# Editing a minibinder against a Dyadobacter response regulator

A phenylalanine, the only large aromatic residue of the site, lies on a target helix rich in serine and threonine. The target is a response regulator transcription factor from Dyadobacter, possibly a single domain of it, and the binder is a 92-residue minibinder. All structures and binding outcomes were computed, and none was measured.

Target sequence: MLDNYKTSKKRDLLTPRQNEIARYLIQGLCTSFIAEKTGLHISTISTFKSAIFQKLGIDNVLKLKQILEADEN

Starting binder: SKAEAWRKILRLLARIEKALKDPDLRRRAQKPFDTFKRIASDPNSTAKKIVVAAADVLSALEGADDDIRPLIDNFAHSADSIYEEFASLDNQ

Computed backbone of the complex, before any changes:
């Protein structure tokens, strides 16, 4: 299938809100600060972070940053 | 145990579903709710599957009334706790 050739950006796996949270994470903002900026509860931010990492197959913010910066190019 | 944690978070979702009055939110949340119920009702589902499904539920519930927000926050906390406690065990 053509989508198996990685013609899609990895951030297409994320909802728009999850993409927003991912961009805050790569800026080094902590979950409490992200909760304040978005109006979401801190537990929701933590759940989103874990889900983002699982959807992208990563385990740290440095890898997340690499993925998001690659998609911009 | 995983079985107890899965049942607890299912009960939280059921309380949210019962309390959710906005017909547009109920309609948008139906598929994420059904997916989460299927995953969490299977005792062999992984914590990693739970947290992904829970995030989609939480995304669908943005804009819910303040009166059900504590239930939503408890659901989010429960999902986060499941992931922290059990995700490292998913590959056993």
């Amino acid at each position: 299938m053509l989508d198996n050739y990685k013609t899609s950006k990895k951030r297409d796996l994320l909802t728009p809100r999850q993409n927003e949270i991912a961009r805050y994470l790569i800026q080094g903002l902590c979950t409490s600060f992200i909760a304040e900026k978005t109006g979401l509860h801190i537990s929701t931010i933590s759940t989103f972070k874990s889900a983002i990492f699982q959807k992208l197959g990563i385990d740290n913010v440095l890898k997340l940053k690499q993925i998001l910066e690659a998609d911009e190019n | 145990s995983k079985a107890e944690a899965w049942r607890k978070i299912l009960r939280l979702l059921a309380r949210i579903e019962k309390a959710l009055k906005d017909p547009d939110l109920r309609r948008r949340a139906q598929k994420p709710f059904d997916t989460f119920k299927r995953i969490a009702s299977d005792p062999n589902s992984t914590a990693k599957k739970i947290v992904v499904a829970a995030a989609d539920v939480l995304s669908a519930l943005e804009g819910a009334d303040d009166d059900i927000r504590p239930l939503i926050d408890n659901f989010a906390h429960s999902a986060d706790s499941i992931y922290e406690e059990f995700a490292s065990l998913d590959n056993q």

The binder initially met the target mainly through its third and fourth helices. Helix 3 lay across the target's Phe48 and its neighbors, while helix 4 ran from the target's His41 to Gln54. Every edit was made to the binder, on the best design so far.

## Helix 4 and the scaffold

D80H replaced Asp80 in helix 4, which only grazed the target's Ser43, Ser46, Thr47 and Ser50. The variant was predicted to enhance affinity and was carried forward. His80 packed against Ser46, and the binder's Ala55 gained a backbone hydrogen bond to the target's Gln18. A largely neutral ring may cover this uncharged, polar surface better than a short carboxylate, which is costly to strip of water.

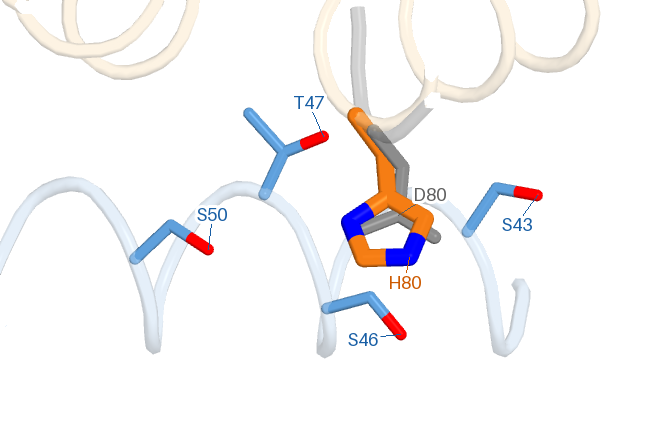
D80H beside the target's Ser43, Ser46, Thr47 and Ser50, with the old side chain gray, the new one orange and target residues blue. Only one of the repeated predictions is pictured each time, with dashes for its possible hydrogen bonds; only those that persist from model to model count as bonds in the text.

R26L changed Arg26 in helix 2, which had no lasting contact with the target. Relative to the best design so far, the edit made a poorer predicted binder and was dropped. Leu26 also stayed clear of the target. The binder's Glu62 gained packing on the target's Leu40, but its Val51 lost packing on Thr47, and its Ala55 and Ser59 lost hydrogen bonds to Gln18 and Thr15, respectively. Any effect was presumably indirect.

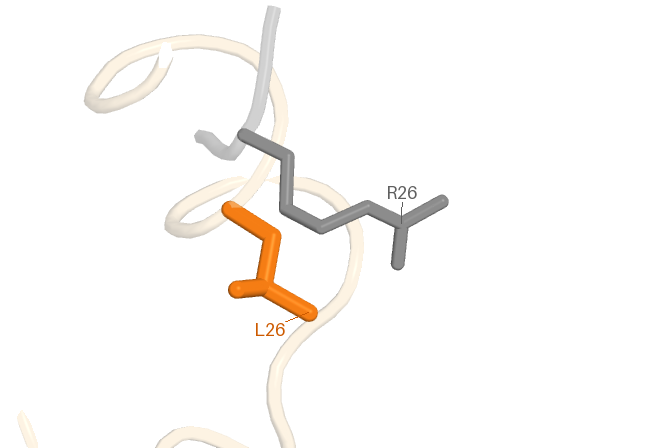
R26L, with no target residue near enough to draw.

A79H altered Ala79 in helix 4, which brushed the target's Thr47. The edit amounted to a downgrade in modelled binding and was not kept. His79 touched Thr47 just as lightly. Although Glu62 again reached the target's Leu40, the binder lost hydrogen bonds from Ala55 and Asp56 to Gln18 and from the Ala76 backbone to Thr47. The added bulk may have shifted the binder on the target.

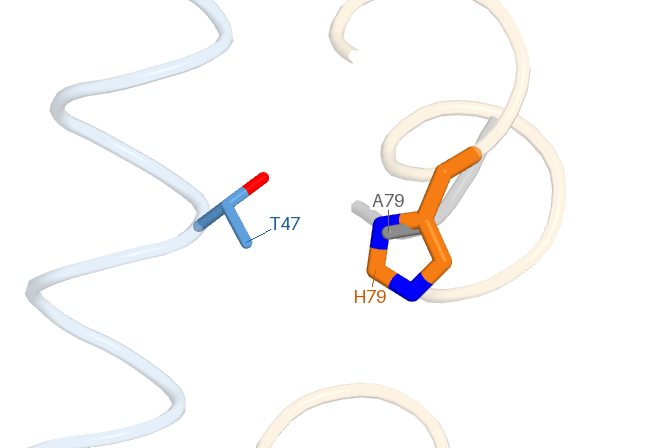
A79H next to the target's Thr47.

Y83L replaced Tyr83 in helix 4, which at this stage packed on the target's Ser50. Computed affinity diminished against the best design so far, so tyrosine stayed. Leu83 still met Ser50, but the binder's Val51 lost contact with Thr47. Tyrosine's reach and hydroxyl may suit this polar patch better, since it had hydrogen-bonded to the target's Gln54 in the starting design.

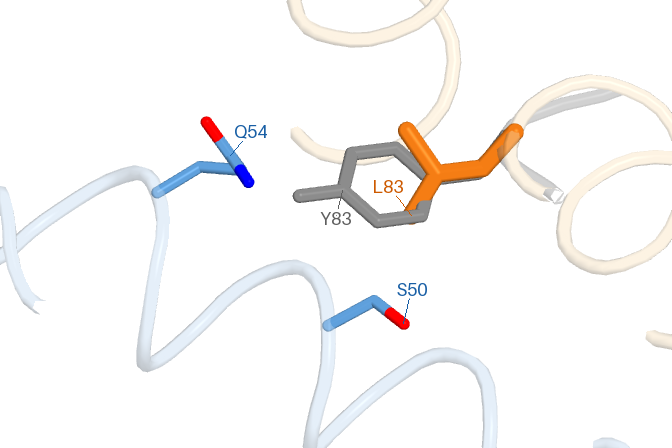
Y83L with the target's Ser50 and Gln54.

## Helix 3, the loops and the periphery

E62D shortened Glu62, in the loop after helix 3, which packed on the target's Arg17 and formed a salt bridge with it. The binder ended up binding better in the prediction, and this variant became the best design so far. Asp62 kept the salt bridge without the packing. A shorter, less flexible acid may hold the same charge pair at a lower entropic cost.

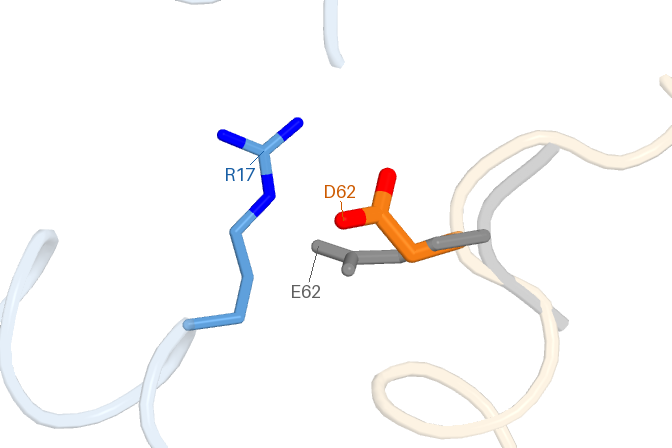
E62D opposite the target's Arg17.

V51Y exchanged Val51 in helix 3, which rested on the target's Thr47 and Ser50. Predicted binding was severely impaired, and the edit was discarded. The variant could not be placed reliably on the target, so its contacts are unknown. The ring was probably too large for a space where the helices approach closely.

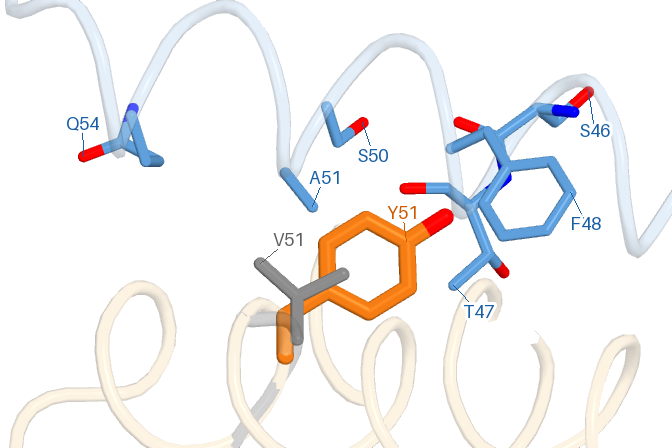
V51Y laid onto the earlier design's pose, with the target's Ser46, Thr47, Phe48, Ser50, Ala51 and Gln54.

L20I changed Leu20, a loop residue that did not engage the target. The variant was predicted to preserve affinity and was not adopted. Ile20 likewise made no persistent contact, as expected for a conservative exchange away from the site.

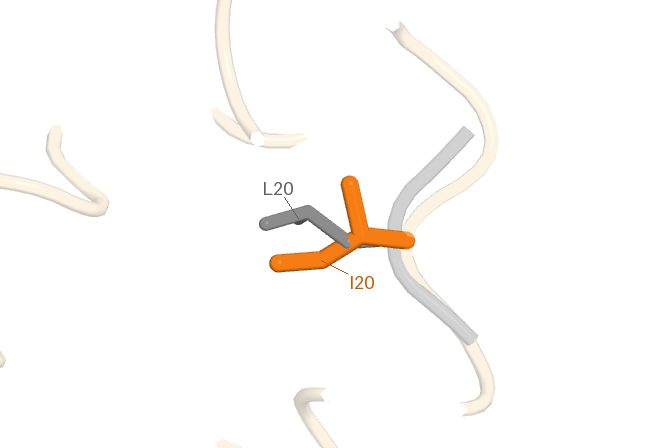
L20I, with no target residue in drawing range.

S88P replaced Ser88, late in helix 4 and out of contact with the target. The result was an equivalent predicted binder, and serine stayed. Pro88 added no contact. Proline disrupts helices, but any distortion this near the chain end may have spared the interface.

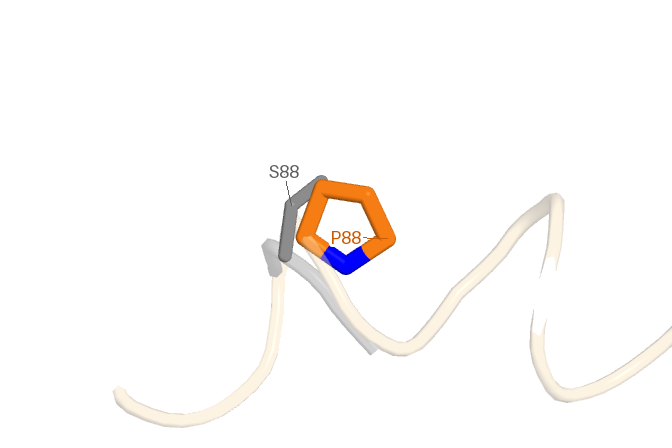
S88P, with no target residue close enough to show.

D56Y replaced Asp56 in helix 3, which hydrogen-bonded to the target's Gln18 and formed a salt bridge with its Lys55. This was a large downgrade in computed binding and was rejected. Tyr56 held no stable contact. The binder's Ala55 and Ser59 also lost their hydrogen bonds to Gln18, and Ser59 traded packing on Thr15 for packing on Phe48. The carboxylate probably anchored a polar network that a bulky, uncharged ring could not maintain.

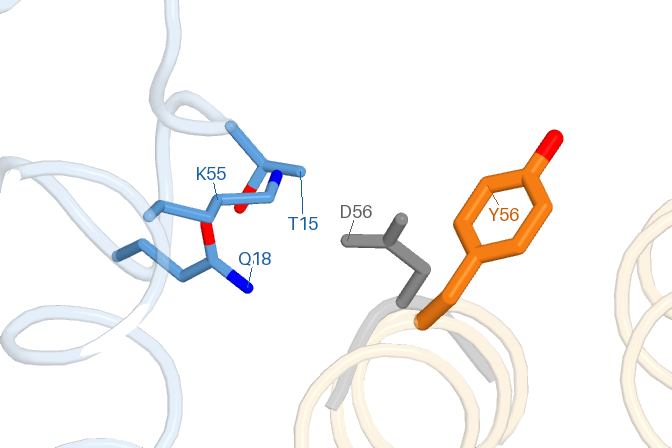
D56Y among the target's Thr15, Gln18 and Lys55.

D90E lengthened Asp90, near the binder's C-terminus and without a regular target partner. Predicted affinity was retained, and the best design so far stood. Glu90 carried the same charge and also found no partner.

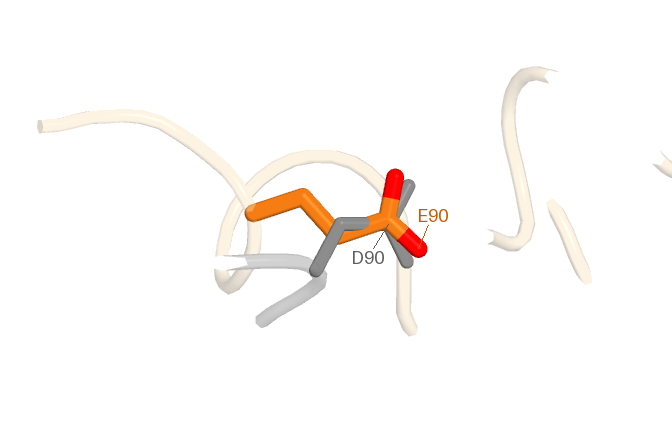
D90E, with no nearby target residue to draw.

W6V replaced Trp6 in helix 1, which lay off the interface. The binder was modelled to bind about as well as before, and the edit was left out. Val6 made no sustained target contact either, suggesting that the interface did not depend on this large ring.

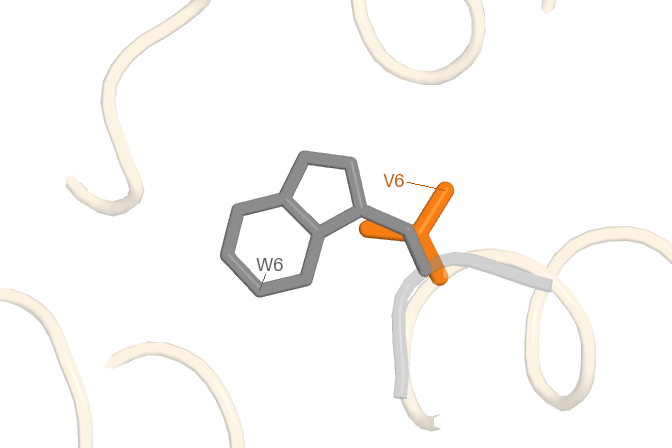
W6V, with no target residue near enough to appear.

## Around the target's Thr47 and Phe48

A54L enlarged Ala54 in helix 3, which lightly touched the target's Thr47. Predicted binding was preserved, and alanine stayed. Leu54 packed on Thr47, and the binder's Asp62 gained packing on Arg17. However, its Val51 lost packing on Thr47, and its Ala76 lost packing on Ser43 and Thr44. Gains and losses apparently cancelled.

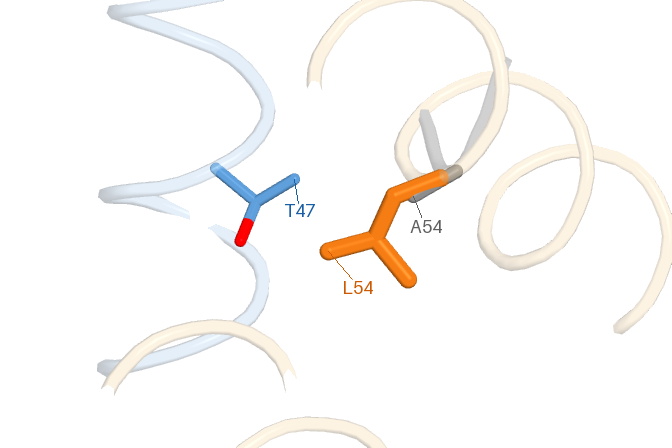
A54L beside the target's Thr47.

L58A trimmed Leu58 in helix 3, which packed against the target's Thr44, Thr47 and Phe48. The variant was predicted to lower affinity sharply and was discarded. Ala58 reached only Phe48. Leucine probably filled the space between the aromatic ring and the threonines, whose methyl groups offer nonpolar surface that alanine is too short to cover.

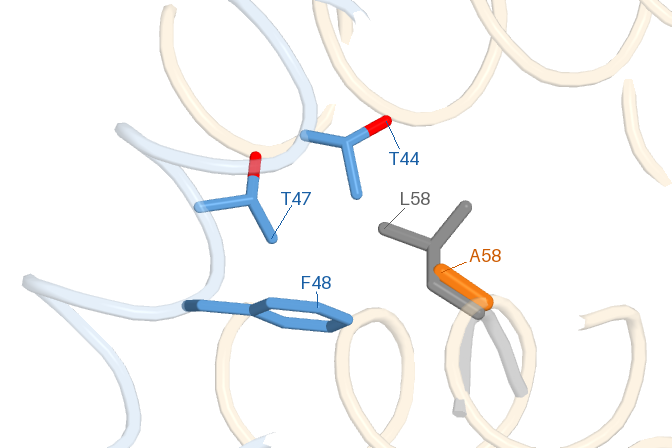
L58A with the target's Thr44, Thr47 and Phe48.

A79V returned to Ala79 in helix 4 and its glancing contact with the target's Thr47. The edit made a poorer predicted binder than the best design so far and was dropped. Val79 gained no firmer hold, while the binder's Val51 lost packing on Thr47 and its Tyr83 lost packing on Gln54. Histidine had also been unfavorable here, suggesting little room for anything beyond alanine.

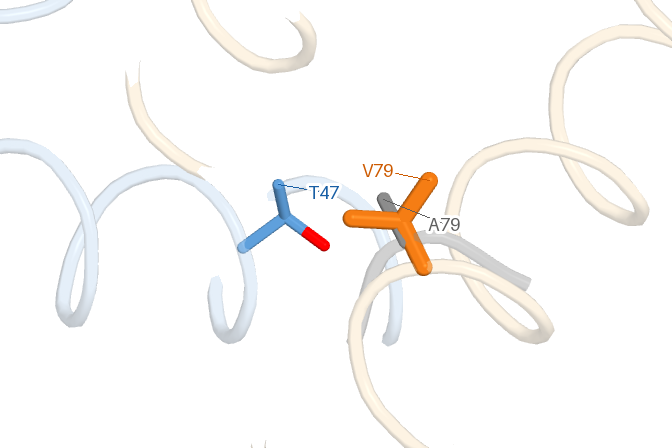
A79V next to the target's Thr47.

## The flanks of the site

V52R replaced Val52 in helix 3, which packed on the target's Ala51 and Lys55. This was a major downgrade in modelled binding, so valine stayed. Arg52 lay against Gln54 and Lys55 but no longer met Ala51. The likely costs were a lost close, nonpolar fit and a positive charge placed beside the target's lysine.

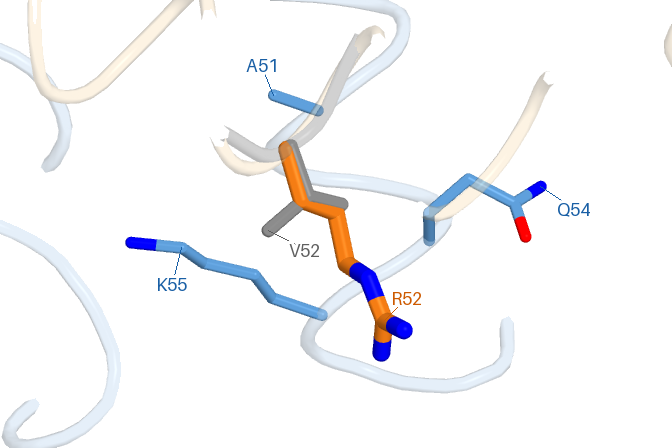
V52R with the target's Ala51, Gln54 and Lys55.

K49Q neutralized Lys49, which sat in helix 3 without a consistent target contact. Computed affinity held at its previous level, and the edit was not taken up. Gln49 also had no partner, so charge here seemed to matter little.

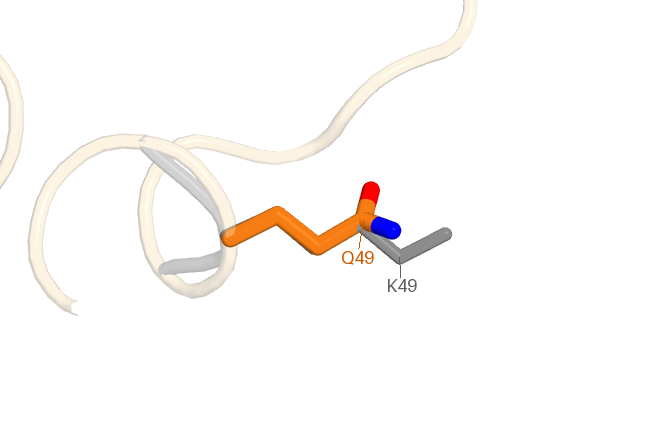
K49Q, with no target residue close enough to draw.

H77N changed His77 in helix 4, which skimmed the target's Ser43. The binder was predicted to bind about as well as before, and histidine stayed. Asn77 formed a hydrogen bond to Ser43, which may simply have replaced comparable bonds to water.

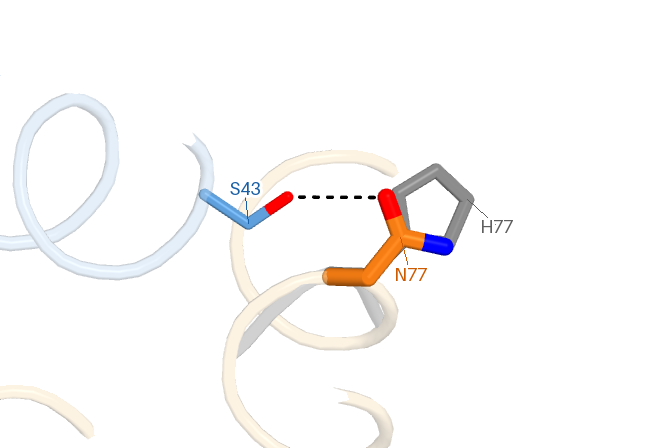
H77N beside the target's Ser43.

V51T placed threonine at Val51 in helix 3, whose valine packed on the target's Thr47 and Ser50. Predicted binding was preserved, and the edit was not carried forward. Thr51 packed on the target's Ser50 and Ala51 instead. Threonine resembles valine in shape, so, together with the tyrosine variant, this suggested that size mattered more here than strict hydrophobicity.

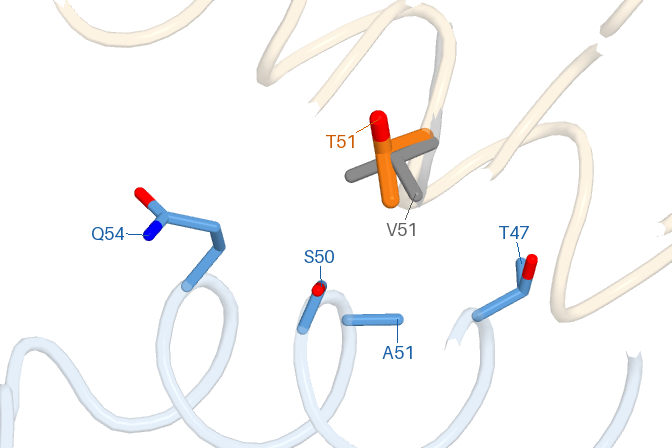
V51T with the target's Thr47, Ser50, Ala51 and Gln54.

## The resulting interface

The best design overall carried D80H and E62D. It was predicted to bind far better than the starting design, with a confidently modelled interface.

Final binder: SKAEAWRKILRLLARIEKALKDPDLRRRAQKPFDTFKRIASDPNSTAKKIVVAAADVLSALDGADDDIRPLIDNFAHSAHSIYEEFASLDNQ

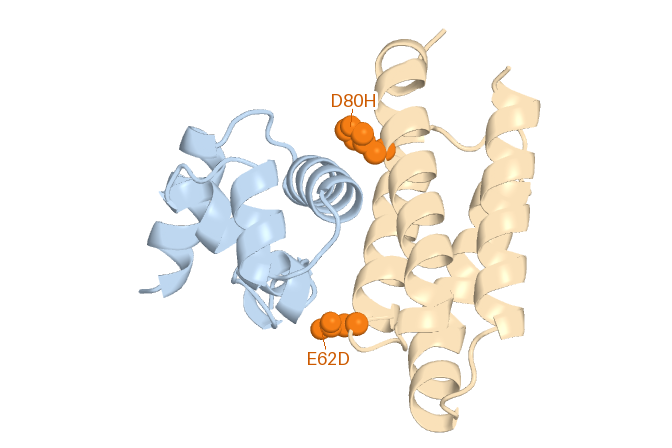
The final complex, with the target pale blue, the binder pale orange and the side chains that differ from the start as orange spheres.

The predictions favored a close-fitting center on binder helix 3. That meant a leucine-sized nonpolar residue at 58 against the target's Thr44, Thr47 and Phe48, compact valine or threonine at 51 by Ser50, and valine at 52 against Ala51 and Lys55. Beside this center, they favored short acids: the binder's Asp56 for the target's Gln18 and Lys55, and its Asp62 for Arg17. On helix 4, they favored histidine at 80 over the target's Ser46, tyrosine at 83 over Ser50 and Gln54, and alanine at 79. The binder's Lys48, Ala55, Ser59, Asp73 and Ala76 also contacted the target but were never varied.

The predictions argued against added bulk at binder positions 51 and 79, a shortened side chain at 58, an aromatic ring in place of the acid at 56, and arginine near the target's Lys55. Edits away from the interface were mostly neutral, with R26L the exception, and a new contact did not by itself improve predicted binding.